User: The target is an ANTAR domain-containing protein from Myxococcia, and the binder is an antibody Fv.

Target sequence: MGASFESEPGRAGLSAGAGNEDGTPARAAGTASRPDYDRDLGVIEAITIVTRSCPNGGAIAVARQALEAIKTGGPEVLRQQAYFVLIAIRGWRGERARQVHRSLSRYLGLESDD

Starting Fv: VH: QVQLQESGPGLVKPSETLSLTCTVSGGSISSKYVFWGWIRQPPGKGLEWIGSIHGRGITSYNPSLKSRVTISVDTSKNQFSLKMNSMTAADTAVYYCARFDSLENVDSDGRWTLTLAYWGQGTLVTVSS VL: QSALTQPPSVSGAPGQRVAISCTGSSANFGAGNSVHWYQQLPRTAPKLLIYGNSNRPSGVPDRFSGSQSGTSASLVITGLQPEDEADYFCQSASVNPENSVFGTGTKVTVL

Predicted complex (target, then binder):
Amino acid sequence: MGASFESEPGRAGLSAGAGNEDGTPARAAGTASRPDYDRDLGVIEAITIVTRSCPNGGAIAVARQALEAIKTGGPEVLRQQAYFVLIAIRGWRGERARQVHRSLSRYLGLESDD
Amino acid sequence: QVQLQESGPGLVKPSETLSLTCTVSGGSISSKYVFWGWIRQPPGKGLEWIGSIHGRGITSYNPSLKSRVTISVDTSKNQFSLKMNSMTAADTAVYYCARFDSLENVDSDGRWTLTLAYWGQGTLVTVSS
Amino acid sequence: QSALTQPPSVSGAPGQRVAISCTGSSANFGAGNSVHWYQQLPRTAPKLLIYGNSNRPSGVPDRFSGSQSGTSASLVITGLQPEDEADYFCQSASVNPENSVFGTGTKVTVL
Repeated sequence: MGASFESEPGRAGLSAGAGNEDGTPARAAGTASRPDYDRDLGVIEAITIVTRSCPNGGAIAVARQALEAIKTGGPEVLRQQAYFVLIAIRGWRGERARQVHRSLSRYLGLESDD
Repeated sequence: QVQLQESGPGLVKPSETLSLTCTVSGGSISSKYVFWGWIRQPPGKGLEWIGSIHGRGITSYNPSLKSRVTISVDTSKNQFSLKMNSMTAADTAVYYCARFDSLENVDSDGRWTLTLAYWGQGTLVTVSS
Repeated sequence: QSALTQPPSVSGAPGQRVAISCTGSSANFGAGNSVHWYQQLPRTAPKLLIYGNSNRPSGVPDRFSGSQSGTSASLVITGLQPEDEADYFCQSASVNPENSVFGTGTKVTVL
């Protein structure tokens, strides 16, 4: 049960962000000012958010590697890369973490009914 | 208590296809945070990862072997399998099936890491010309 | 990716200390990877000995320890015992196995 709804900002890596631009528009999120944690994310959007918001340097590295692998390998590697990111963020807590985990799990068909 | 057992032929002729099966007991092959792999070891030599599969069919392959390797899962039998085409003498090795587990890393980073804590006993496959 | 480099063999008398190095590239030791060690007794499957650079699984004696710094990792065995005679493999592991790599292996001989 995740009581914390606030992820710790990543160290310096949170602000890096070249992968932030991999085709996901920031449209609705930018206008709301507050994240809508109940919205399901697209897969690329979810992985990108890991690079920006996860406090874990290893998980950020995995997410960046995933975005790069998807750029070069295309949709054929999308499911496997999403799965690796899901494993890497397993210890990440908070509302953003729940949203990303849920979104990736639904994409992969790995969620359980509650 | 998870146990893995390889089965299949110990002798394969050159150019033929190797077919191995790993039977999993003591746990579900479809568990969310585990996936299953094949690793081989030529006699007296090191370990080489061949490929991996999650019970929901998510696959990953060693790029140097990918063109001739297929890994599949049969959830009704709690098994996963390896097929490797075009076998040569260089493919003679002990073939292991294994489970990839995530373990919580207790270092300062707090990262979950992936280990091979469960291995089958291995089966020697000889490719004889 | 090239295998991580390990010495082919090391030896020691019972009770002594041996160390096994494991070296590679900066990519092998980036933030997304950590080092595991496996012990392989003759004619058996590898057994996880150390994970996440320095953690011992339950049942592994504390005379086994691991460390990682820079582009190198080390397994140290203190109080060497005859049953420690085995092959030891390091692995730089990612959650993506394509980014993981095993070491070349080290035979430990107990004199």

Where do they meet?

Expert: The site is mostly helical, with a hydrophobic patch at target Y83, F84 and I87 flanked by Q80 and R90. Numbering is sequential along each chain. All structures here are computed, so every binding effect is a prediction, not a measurement.

User: Call the best design so far the template. Does binding survive light-chain N99->Y intact?

Expert: Yes, predicted binding is about the same. This CDR-L3 position goes from grazing target Q65 to resting against it, with no evident benefit, so the template stays.

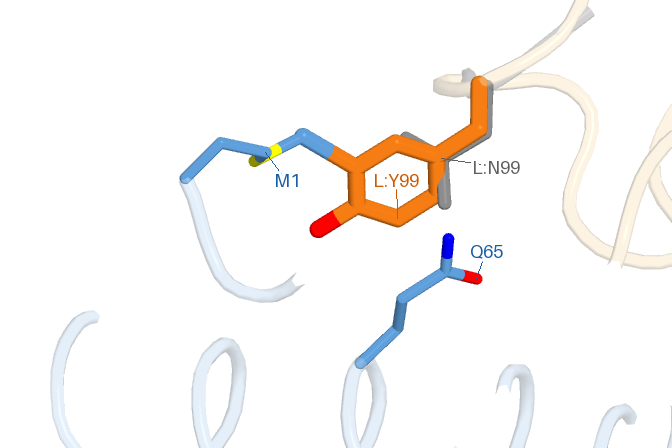
Light-chain N99->Y near target M1 and Q65, with the old side chain gray, the new one orange and target residues blue. Only one of the repeated predictions is pictured each time, with dashes for its possible hydrogen bonds; the discussion ignores those that don't recur across predictions.

User: Should a variant with heavy-chain V34->Y, S102->W and W112->F plus light-chain A31->N bind worse than the template?

Expert: Yes, it is predicted to bind far worse. In the template, heavy-chain V34 hydrogen-bonds through its backbone to target Y83, while heavy-chain S102 and W112 engage target R90. The variant cannot be placed reliably, so its contacts offer no explanation.

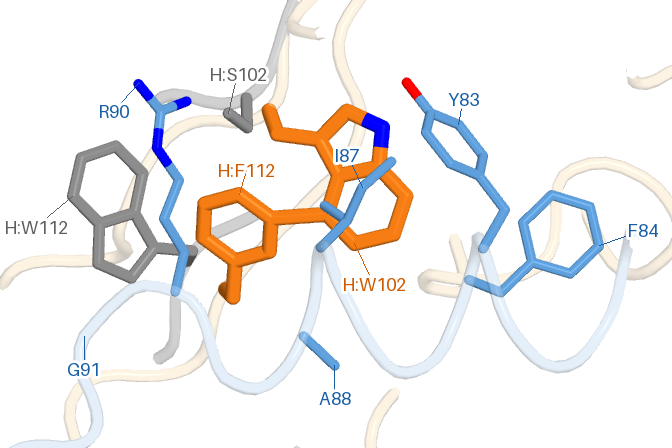
Heavy-chain W112->F and S102->W, laid onto the template's pose near target I87, R90 and G91.

User: Is light-chain E98->D a gain, a loss or neutral?

Expert: A predicted loss. Either CDR-L3 acid only brushes target Q80. The heavy chain gains hydrogen bonds to target Y83 and Q80 but loses packing against I87 and R79, leaving the cause unclear.

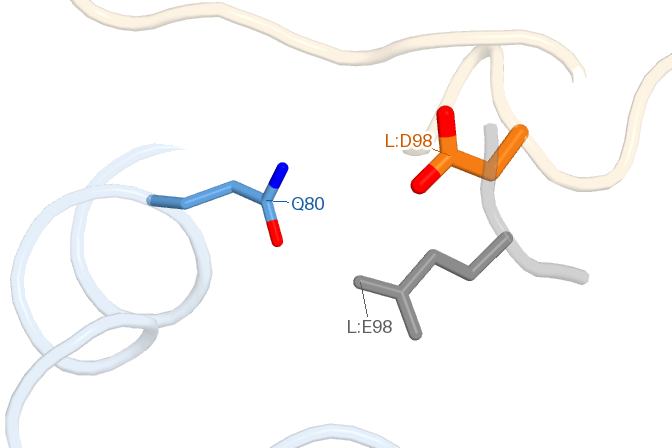
Light-chain E98->D beside target Q80.

User: How should light-chain V95->W rank against the template?

Expert: Far below it in predicted binding. The CDR-L3 valine nestles among target V62, F84 and I87. Tryptophan reaches target G58 and A88 but gives up F84, suggesting that it is too bulky to sit the same way.

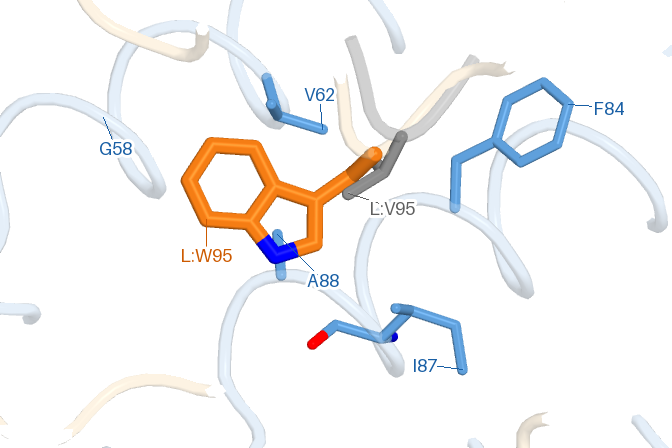
Light-chain V95->W among target G58, V62, F84, I87 and A88.

User: Does heavy-chain D109->T make a weaker binder?

Expert: Not weaker, just about equivalent in the prediction. Both CDR-H3 residues hydrogen-bond to target N56 through the backbone, which may explain why the side chain matters little.

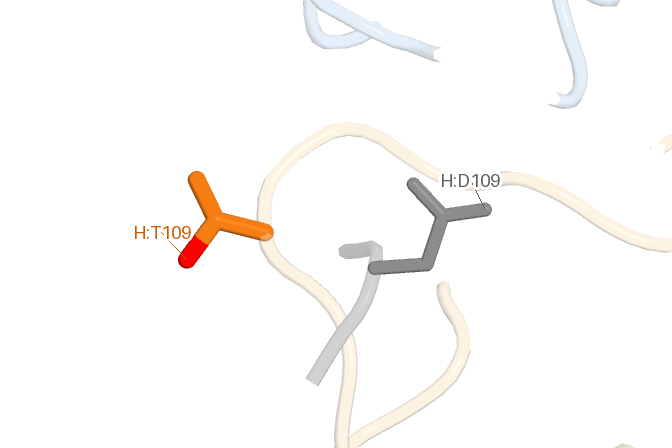
Heavy-chain D109->T, with the old binder laid onto the new pose and no target residue close enough to draw.

User: Does binding survive heavy-chain W112->P?

Expert: Yes, and it is predicted to improve. Tryptophan lies against target R90 and G91, whereas proline meets G58, A59 and A88. Nearby in CDR-H3, heavy-chain S102 adds a backbone hydrogen bond to target R90, and heavy-chain E104 leans on that arginine. The compact ring may suit those small target residues and reshape the loop. This variant becomes the template.

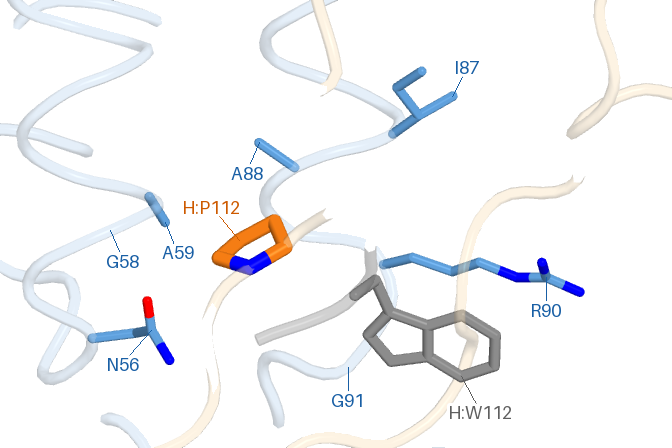
Heavy-chain W112->P near target G58, A59, A88, R90 and G91.

User: Should heavy-chain V106->P and L114->Y with light-chain Y51->F and E98->R bind worse?

Expert: No, predicted binding is about the same. The CDR-H3 substitutions give up contacts with target F5 and I87, and light-chain R98 loses the hydrogen bond to target Q80. Light-chain framework position 51 has no lasting contact either way. A new salt bridge from heavy-chain K66 to target E76 may compensate. The template stays.

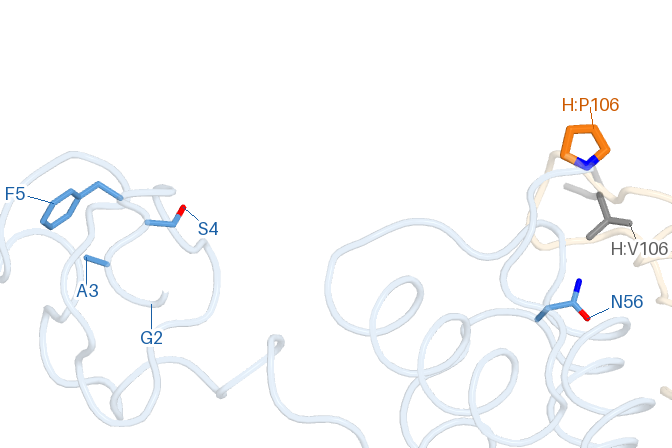
Heavy-chain V106->P near target F5 and N56.

User: Label heavy-chain V34->F, F35->Y and D107->Y with light-chain N96->I as gain, loss or neutral.

Expert: A large predicted loss. In the template, heavy-chain F35 and light-chain N96 touch target F84, and the heavy-chain D107 backbone bonds to target N56. Larger side chains might crowd the interface, but without a dependable pose no substitution can be singled out.

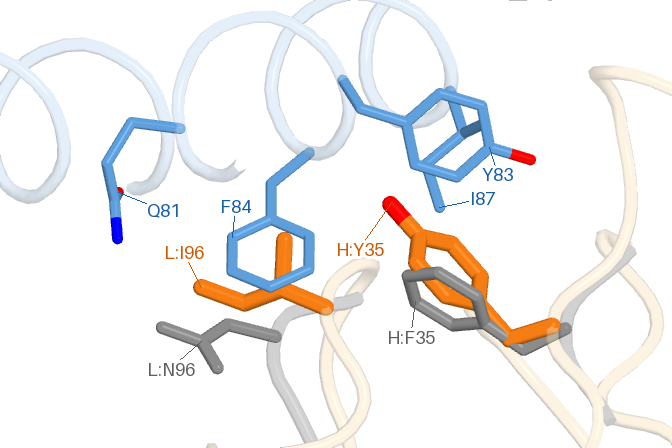
Heavy-chain F35->Y and light-chain N96->I, laid onto the template's pose near target Q81, Y83, F84 and I87.

User: Where do heavy-chain R56->S and G110->K with light-chain A31->P and G32->A rank?

Expert: Above the template in predicted binding, so all are carried forward. Both CDR-L1 positions go from skimming target A61 to sitting against it, plausibly a good match of small nonpolar surfaces. In CDR-H2, serine largely gives up arginine's contacts with target G109 and L110, while heavy-chain K110 keeps the backbone bond to target N56. Elsewhere, heavy-chain K32 gains a salt bridge to target D113 and a hydrogen bond to the target E111 backbone, and heavy-chain Y33 also bonds to D113. No single substitution can take the credit.

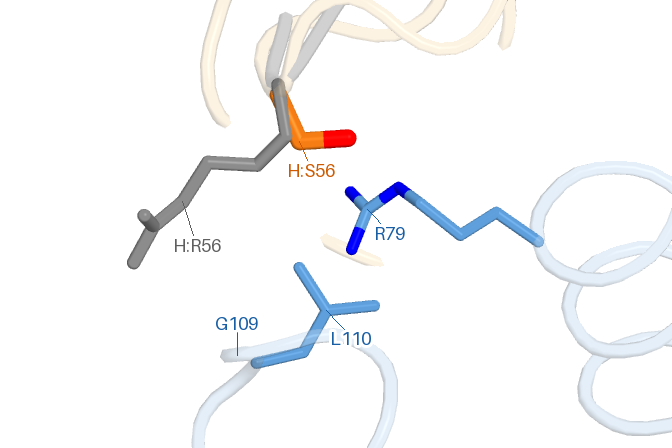
Heavy-chain R56->S near target R79, G109 and L110.

User: Do heavy-chain Y33->H and S60->T with light-chain N96->E and N99->Y weaken binding?

Expert: Yes, the predicted binding is much weaker. In CDR-H1, tyrosine touches target I87, R90 and D113, but histidine keeps only R90. Neighboring heavy-chain K32 loses target S105 and L110. These losses may outweigh new contacts from heavy-chain T60 to target F84 and light-chain E96 to target Q81.

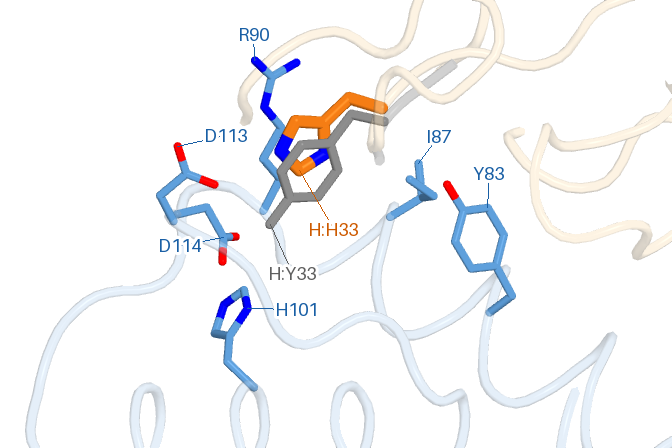
Heavy-chain Y33->H near target I87, R90 and D113.

User: Does binding hold up under heavy-chain K32->N, H54->I and R111->H with light-chain N99->T?

Expert: No, it is predicted to weaken sharply. The CDR-H1 lysine bonds to target Y83, S105, E111 and D113, and the shorter, uncharged asparagine keeps none of those bonds. In CDR-H2, isoleucine retains target Y83 but loses L110. The other positions have little contact to lose. Removing the lysine is a plausible cause, though it is not isolated.

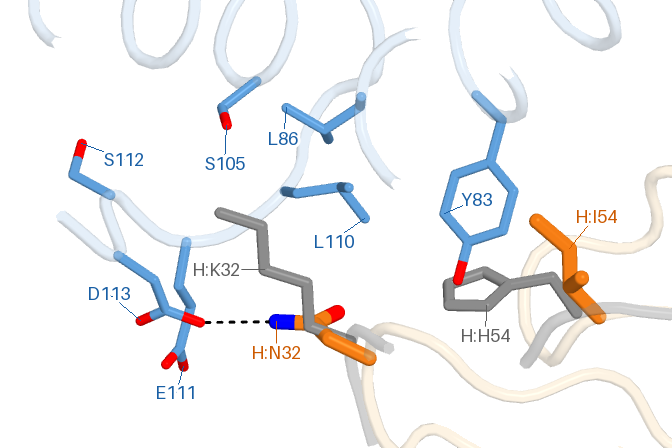
Heavy-chain K32->N and H54->I near target Y83, S105, L110, E111 and D113.

User: Should heavy-chain F35->L, V106->I and P112->W with light-chain A32->G bind worse than the template?

Expert: No, about the same by prediction. Heavy-chain position 35 shifts from target F84 to Y83, and heavy-chain I106 loses target G91. The restored tryptophan trades target G58 and A59 for R90 and G91, while light-chain G32 loosens on target A61. Proline's advantage may therefore depend on its surroundings. The template stays.

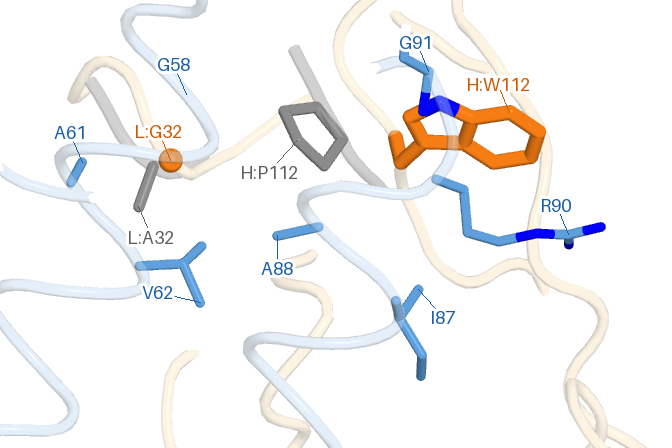
Heavy-chain P112->W and light-chain A32->G near target G58, A61, A88, R90 and G91.

User: Is heavy-chain S56->T a gain, a loss or neutral?

Expert: Neutral in the prediction. With an extra methyl group, this CDR-H2 residue turns a glancing contact with target L110 into packing, but the template is unchanged.

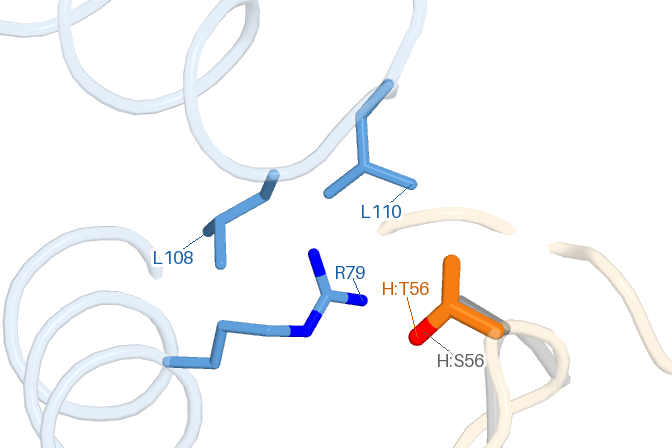
Heavy-chain S56->T near target R79, L108 and L110.

User: How do heavy-chain Y33->D, S102->A and D107->E with light-chain N96->K rank?

Expert: Far below the template in predicted binding. The CDR-H1 aspartate forms a salt bridge with target R90 but lacks tyrosine's contacts with I87 and D113. Heavy-chain K32 loses target S105, L110 and E111, and heavy-chain E107 loses target N56. Heavy-chain A102 keeps only its backbone bond to target R90, while light-chain K96 still meets target F84. A disturbed CDR-H1 may contribute, but the effects cannot be separated.

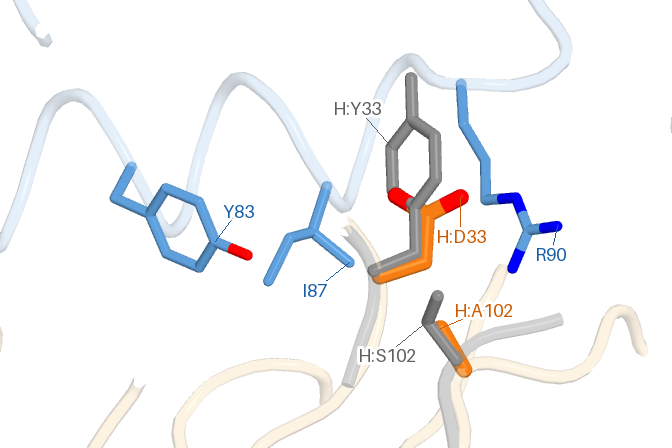
Heavy-chain Y33->D and S102->A near target Y83, I87 and R90, with the old binder laid onto the new pose.

User: Does heavy-chain S102->G make a weaker binder?

Expert: No, it is expected to be about equivalent. This CDR-H3 position loses its side-chain hydrogen bond to target R90 but keeps the backbone one, suggesting that the hydroxyl is dispensable. The template stays.

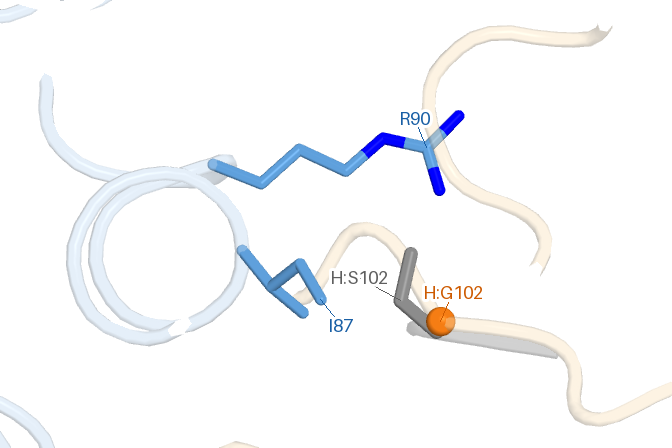
Heavy-chain S102->G near target I87 and R90.

User: Which design is best overall?

Expert: The one carrying heavy-chain R56->S, G110->K and W112->P with light-chain A31->P and G32->A. It is predicted to bind far better than the start, with a confidently modeled interface.

Final Fv: VH: QVQLQESGPGLVKPSETLSLTCTVSGGSISSKYVFWGWIRQPPGKGLEWIGSIHGSGITSYNPSLKSRVTISVDTSKNQFSLKMNSMTAADTAVYYCARFDSLENVDSDKRPTLTLAYWGQGTLVTVSS VL: QSALTQPPSVSGAPGQRVAISCTGSSANFGPANSVHWYQQLPRTAPKLLIYGNSNRPSGVPDRFSGSQSGTSASLVITGLQPEDEADYFCQSASVNPENSVFGTGTKVTVL

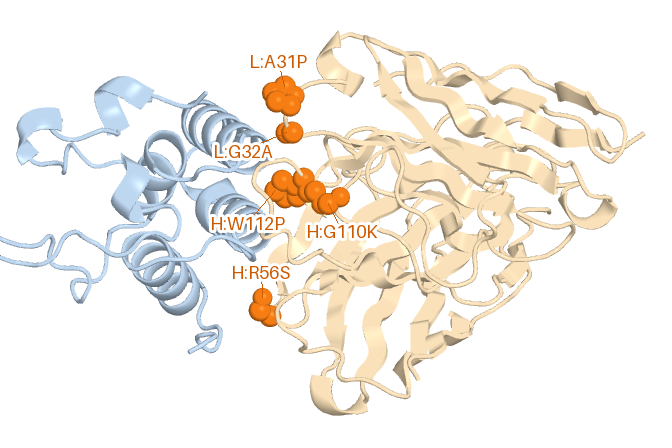
The whole final complex, with the target pale blue, the binder pale orange and side chains that differ from the start as orange spheres.

User: What does this target want from a binder?

Expert: The predictions favor covering target Y83, F84 and I87 with largely nonpolar or aromatic side chains: heavy-chain F35, H54 and I58, and light-chain V95 and P97. In CDR-H1, they favor a long, positive K32 and an aromatic, hydrogen-bonding Y33, both reaching target D113. Compact residues appear to suit target G58, A59 and A61, as with heavy-chain P112 and light-chain P31 and A32, although that preference depends on context. CDR-H3 holds target N56 and R90 partly through its backbone, leaving some freedom in side chains.

The predictions disfavor tryptophan at light-chain 95 and aspartate at light-chain 98. Aromatics at heavy-chain 34 and replacements of heavy-chain K32, heavy-chain Y33 or light-chain N96 also look risky, though that evidence comes only from combined substitutions. Extra packing against target Q65 or L110 alone brings no predicted gain.